Side-chain changes in a nanobody against a sulfotransferase domain-containing protein

The target was a sulfotransferase domain-containing protein from Erythrobacteraceae.

Target sequence: MQKWRGSGRQKRSLLAADTDIVIEGFPRSANSWSVRVFAHWQRPRRLRIAHHQHSEAQVLAGVARGMPVILLLRDPADAVRSLNELDGTNLDWGLRRWIAFYRAAEQVIDKVVVATFAQATGDFGSVVKRVNERFGTEFAFGPTDDALFARITARMYDTGFPHAAREPRGAGGLPAMDPALLAAAQALYRRLAARAGAGPT

Starting nanobody, numbered sequentially along the chain: QVQLVESGGGLVRTGGSLRLSCAASGSTSIGLLFKWYRQAPGLQREWIATIYVFFAPKYASSVEGRFTGSRENEETVYLYLNNLEPEDTAVYYCEVLLLETGKTYWGQGTQVTVSS

Structure prediction before any mutation:
């Protein structure tokens, strides 16, 4: 899934020769949070971050150029359900796109830092630390505490960040996902998530 | 005028369960995070859970695995208390940080009593 508008903001999020880091994942995988926290910690430096294309092509291109890459990874049922709630994306179509994205990313998995949703939202500082160790960079990082959460989340809402409904629906409130697609996506998720727990061995 | 109200407390036997709720009223602001505390007679107030607008909840070790927090909507959260023990007897308090005011607000508390 790709957003393509040609605006100044969209152009800045595209990979370019002066891109400092790629931060990418399937939609609803902590993309906005991770980009904003990362940028916040680098101030007053203004780094160029490639993000929010939600495209395996941007991940692969970043790896091919030897750039630091963070691959954001969320449970496929959670990510696709959240996307459906946001914009009505068909669940099975969403699962197929999730699979396609991460199958492509798997081809370069040894050359990226994988961050699960829990890692990105619970301790993003450790993700950035792993980037520095892996790529020899000196990006700033800090604790992921309630004060940071409040500051960054408030800014996300100030810029119109959409938030999904969080109330549980009844058992029949959401369409069922295709079991075979979900099983395939979950198997892929488990393989990639295993790469988030340890550095390269 | 923001008012934060806890409810759902009561008397329950050992091993029982309760659902506490915390609701902010009089505000259209988003609760960025809610914190649950409890205070047993003669003891200091103890943090037990934090419920975020989109992060997974966090729990104190004393209640982890038995208590579950969830968010109902922008203004209301729940705390499910399971496998209650007499040591869980306390007044349970909620605190909310509201987006628009940048301030925290406390409720008056709800009593939970666990009998043997």

All structures and changes in binding described here were predicted by computation, and none was measured.

1. The change L32G, in CDR1 of the nanobody, was strongly disfavored by the calculation relative to the parent (the best design so far, here the starting sequence). L32 had rested against T153 and Y157 on a target helix, whereas the mutant could not be placed on the target with confidence. Glycine has no side chain and loosens the backbone, so both packing and loop shape may have suffered.

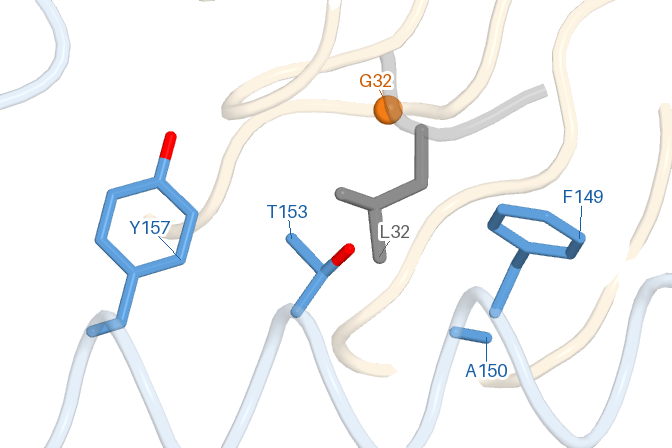
L32G, with the old side chain in gray, the new residue in orange and target F149, A150, T153 and Y157 in blue. The close-ups each come from a single predicted structure, whose polar contacts are dashed; the discussion ignores those that don't recur across predictions.

2. In CDR2, V53W was also heavily disfavored. The small, branched valine had packed against target F149, and no reliable binding geometry emerged with tryptophan. The large indole ring probably needed more room than the site offered.

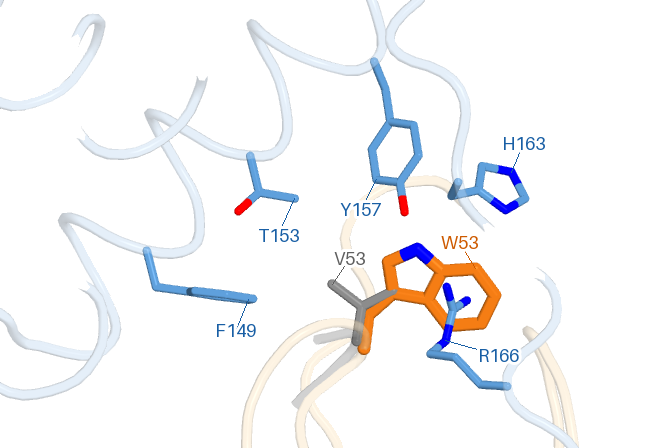
V53W overlaid on the parent's pose, with target F149, T153, Y157, H163 and R166.

3. The calculation strongly disfavored Y52G, in the same loop. Y52 had hydrogen-bonded to target D146 while lying against both D146 and F149. Glycine could supply neither the ring nor the hydroxyl, which may be why the mutant's position on the target became uncertain.

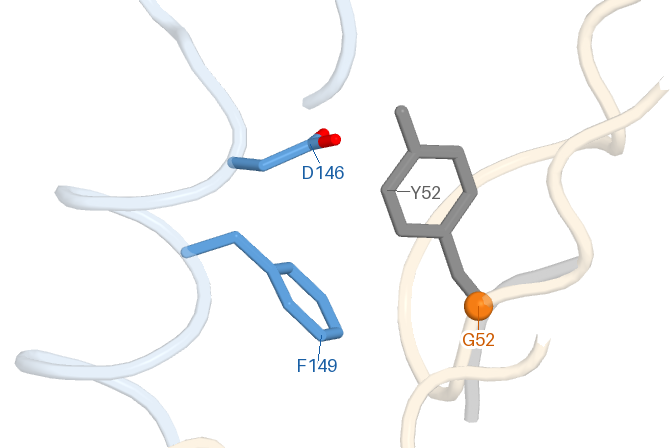
Y52G overlaid on the parent's pose, with target D146 and F149.

4. F55D, also in CDR2, was disfavored by a wide margin. The phenylalanine had contacted target W33, T121 and F149, and the mutant gave no trustworthy complex. Aspartate removed that packing surface and plausibly brought a negative charge too close to the acidic D146 of the target.

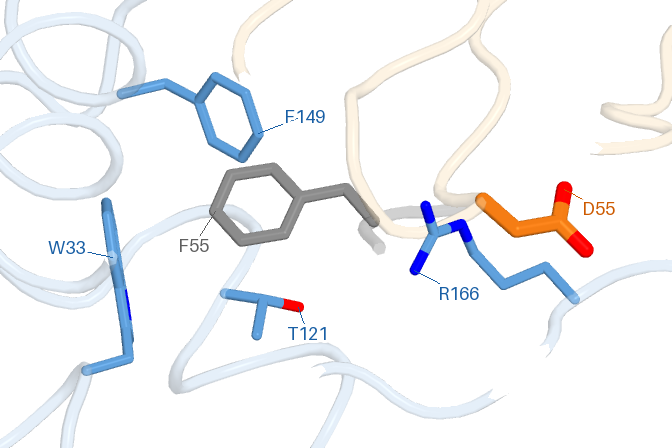
F55D overlaid on the parent's pose, with target W33, T121, F149 and R166.

5. The CDR2 mutant Y52H was strongly disfavored. Histidine kept a ring and the capacity to hydrogen-bond, yet the modelled complex was unreliable. Being shorter than tyrosine, it perhaps could not reach target D146 while also covering F149.

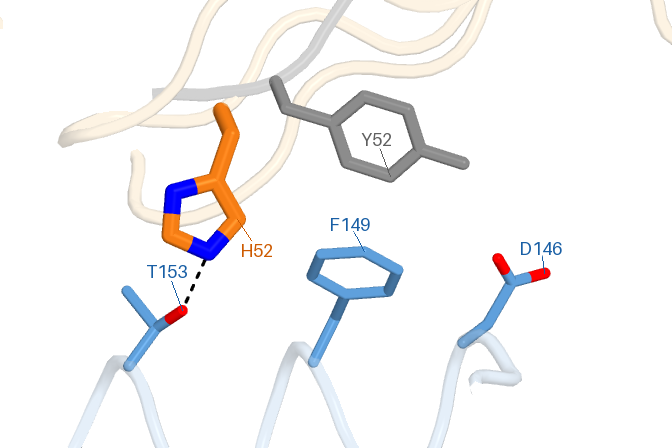
Y52H beside target D146, F149 and T153.

6. I30N, in CDR1, was sharply disfavored by the calculation. Isoleucine had leaned on the rings of target Y157 and H163, while the asparagine's contacts could not be established. A polar amide of similar size was presumably a poor replacement for a hydrocarbon surface against those rings.

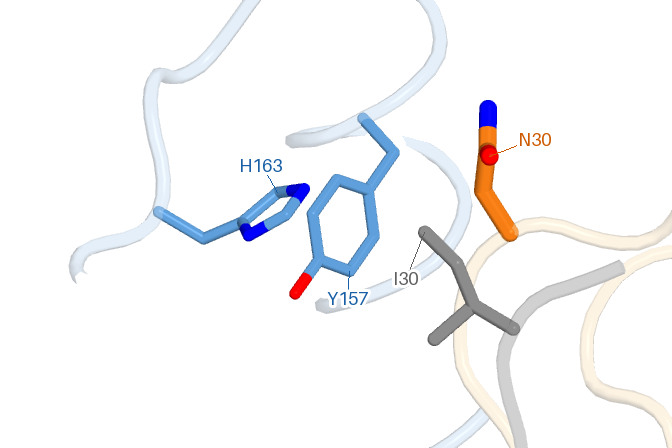
I30N overlaid on the parent's pose, with target Y157 and H163.

7. The calculation heavily disfavored L32Y in CDR1. The leucine's fit against target T153 and Y157 gave way to an ill-defined complex. With glycine and tyrosine both faring badly, this position appeared to need a nonpolar side chain of intermediate size.

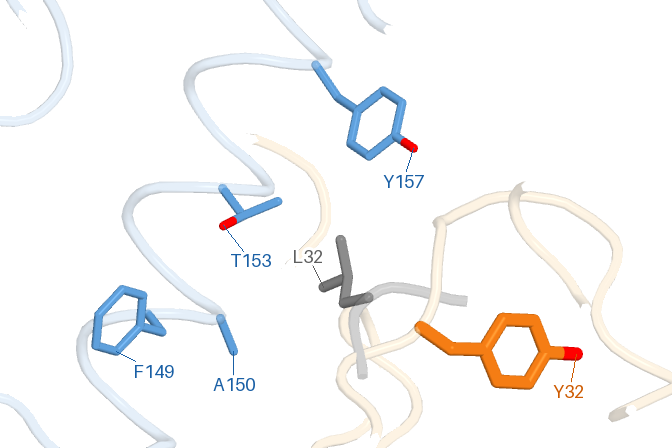
L32Y beside target F149, A150, T153 and Y157.

8. V53I, in CDR2, was disfavored, though less severely than V53W. Isoleucine added only a methylene group to the side chain that had met target F149, but confidence in the binding geometry was still lost. The two mutants suggested a tight space, with a penalty that grew with bulk.

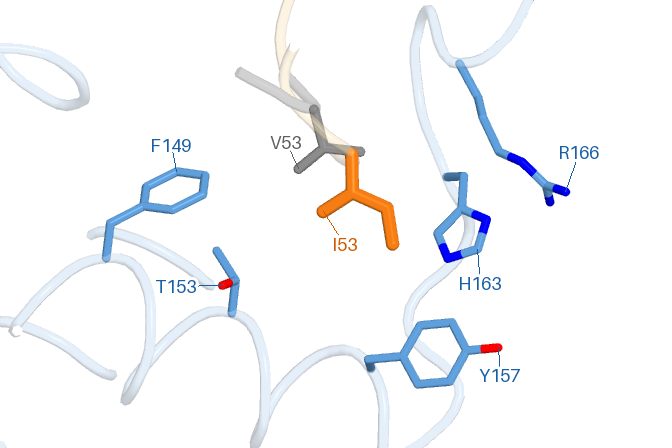
V53I beside target F149, T153, Y157, H163 and R166.

9. The CDR1 charge reversal K35E was strongly disfavored. K35 had formed a salt bridge with target D146, and the mutant had no dependable placement. Glutamate most likely turned that attraction into repulsion between carboxylates.

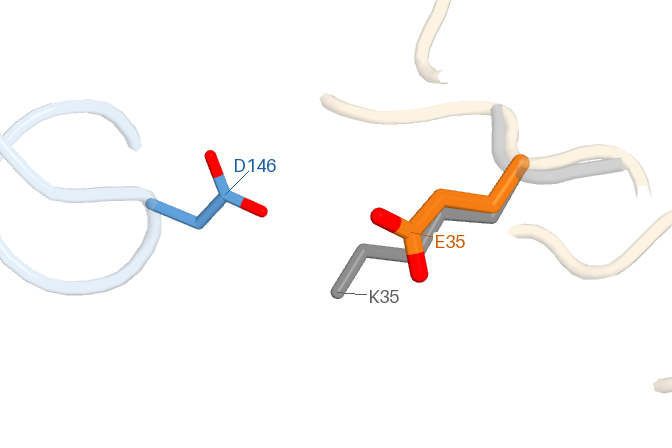
K35E overlaid on the parent's pose, with target D146.

10. I30W, in CDR1, was disfavored by a large margin. Tryptophan might in principle have stacked on target Y157 or H163, the isoleucine's partners, but no convincing arrangement was predicted. Hydrophobic character alone seemed insufficient without a suitable size and shape.

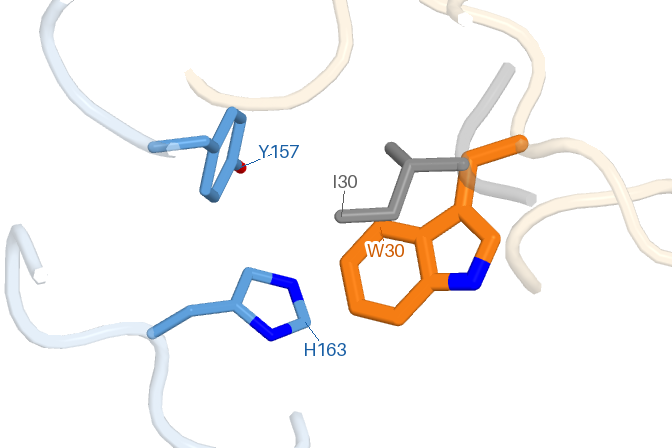
I30W beside target Y157 and H163.

11. In CDR3, the calculation strongly disfavored L99V. Leucine had reached target A154 and Y157, whereas the valine mutant's interface was uncertain. Valine is shorter and branches next to the backbone, so it may have fallen short of the helix surface.

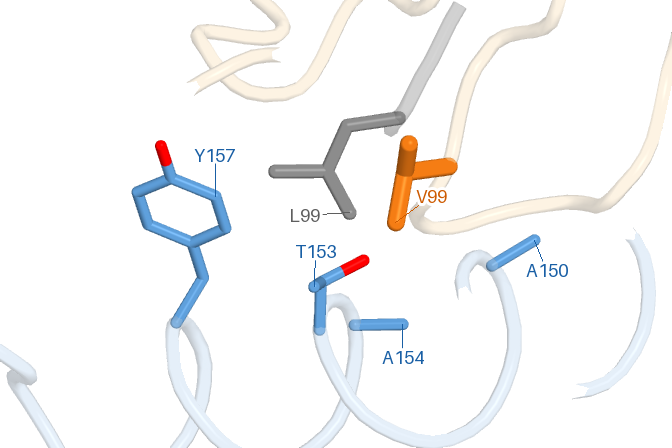
L99V beside target A150, T153, A154 and Y157.

12. Y52N, in CDR2, was heavily disfavored. Asparagine offered a hydrogen-bonding group, but lacked tyrosine's reach toward target D146 and its ring for F149, and the complex was poorly defined. Together with the glycine and histidine mutants, this suggested that the position depended on the whole tyrosine side chain.

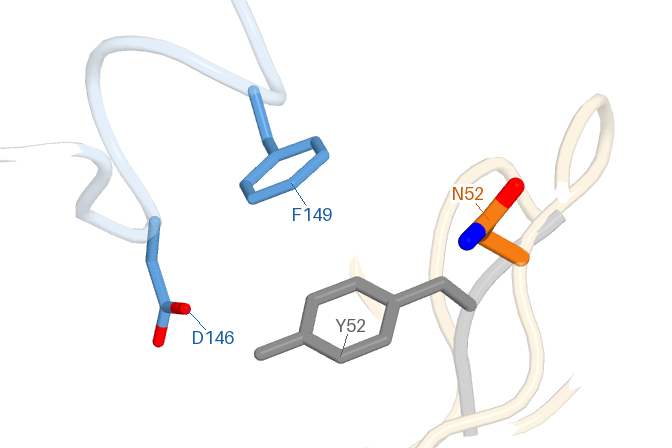
Y52N beside target D146 and F149.

13. The CDR2 change T50V was strongly disfavored by the calculation. T50 had only grazed target D146, and the mutant yielded no reliable structure, so the contacts did not explain the loss. Valine matches threonine in shape but lacks its hydroxyl, which may have supported the loop or suited the polar surroundings.

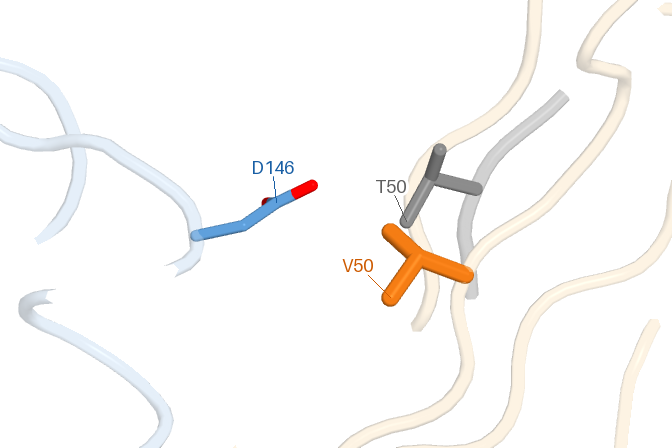
T50V beside target D146.

14. I30F, in CDR1, was likewise strongly disfavored. No credible interface replaced the isoleucine's packing on target Y157 and H163. An amide and two aromatic side chains had now fared poorly here, pointing to a preference for a compact aliphatic residue. The parent was still the starting sequence.

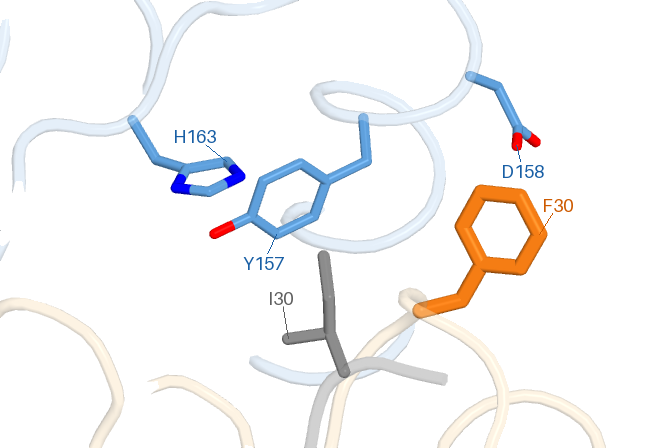
I30F overlaid on the parent's pose, with target Y157, D158 and H163.

15. F55R, in CDR2, was favored by the calculation and became the parent. Phenylalanine had packed on target W33, T121 and F149. Arginine kept the contacts with T121 and F149 and extended to G122 and T144. It also hydrogen-bonded to the target backbone at T121 and T144 and to the T144 side chain, and formed a salt bridge with D146. Meanwhile, nanobody F54 picked up packing on target W33 and T121. The gain probably arose because arginine's long stem preserved packing while its positive tip engaged polar groups, a combination that the short, negative aspartate of F55D could not offer.

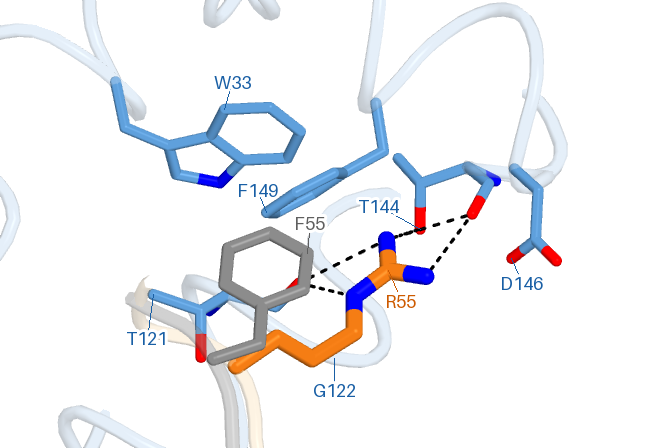
F55R beside target W33, T121, G122, T144, D146 and F149.

16. L97D, in CDR3, was strongly disfavored against this new parent and was not kept. L97 had made only glancing contact with target A150, too little to account for the result, and the mutant could not be positioned reliably. The cost of partly burying a charge, or a disturbance of CDR3 itself, may have contributed.

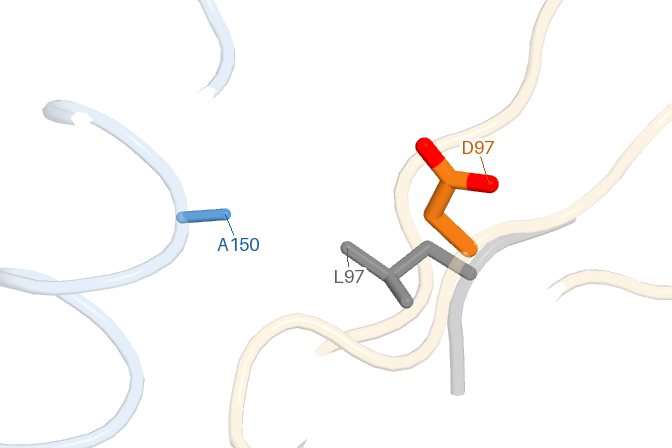
L97D overlaid on the parent's pose, with target A150.

17. The calculation favored L99K, in CDR3, and the change was carried forward alongside F55R. Like leucine, lysine lay against target A154 and Y157, but it added a salt bridge to D158. Its long chain apparently supplied the reach that valine lacked while delivering a complementary charge. Elsewhere, nanobody V53 gained packing on target T153 and Y157, and framework residue E74 gained a hydrogen bond to Y157. In exchange, nanobody L33 lost contact with target F149, F54 lost contact with target T153, and R55 gave up its hydrogen bond to the target's T144 side chain. The benefit may therefore have reflected these adjustments as well as the salt bridge.

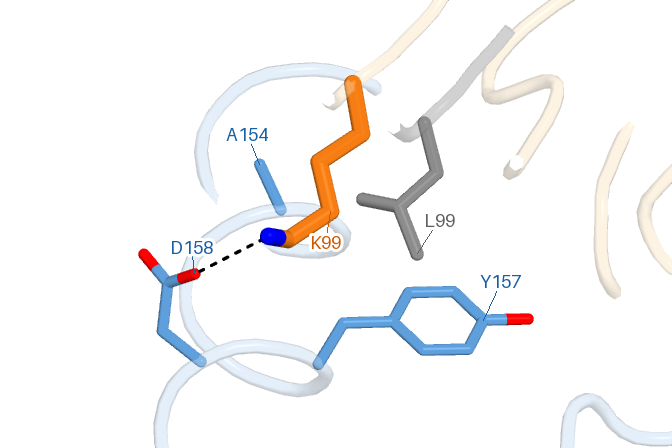
L99K beside target A154, Y157 and D158.

The best design overall was F55R/L99K. It was strongly favored by the calculation over the starting nanobody, although its interface was predicted with only moderate confidence.

Final sequence: QVQLVESGGGLVRTGGSLRLSCAASGSTSIGLLFKWYRQAPGLQREWIATIYVFRAPKYASSVEGRFTGSRENEETVYLYLNNLEPEDTAVYYCEVLLKETGKTYWGQGTQVTVSS

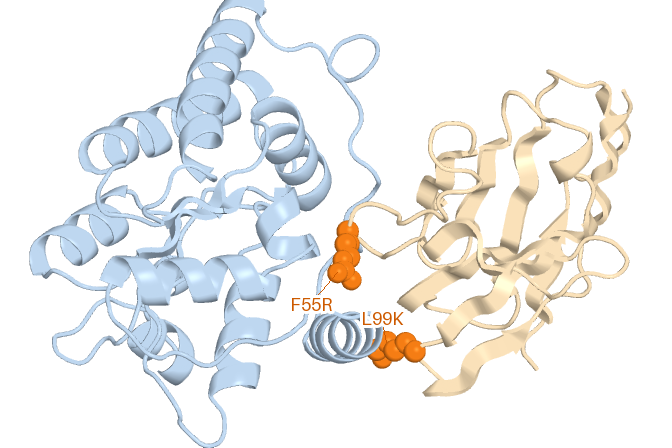
The whole final complex, with the target in pale blue, the nanobody in pale orange and the changed side chains R55 and K99 as orange spheres.

The predictions favored a binder that laid closely fitted nonpolar side chains along the target helix bearing F149, T153, A154 and Y157. On the nanobody, that meant medium-sized aliphatic residues at I30 and L32 and a small one at V53. Y52 supplied both a ring for target F149 and a hydrogen bond to D146. Nanobody L33 covered target D146 and A150, and the aromatic F54 met target W33, F117, T121, F149 and M156, although neither position was varied.

Around this core, the predictions favored long, positive side chains facing the target's acids: K35 and R55 toward D146, and K99 toward D158. Both favored changes added such a charge while keeping much of the earlier packing. The changes to avoid in the nanobody were acidic residues at 35, 55 or 97, extra bulk at 30, 32 or 53, smaller side chains at 32, 52 or 99, a polar amide at 30, and replacement of T50 with valine.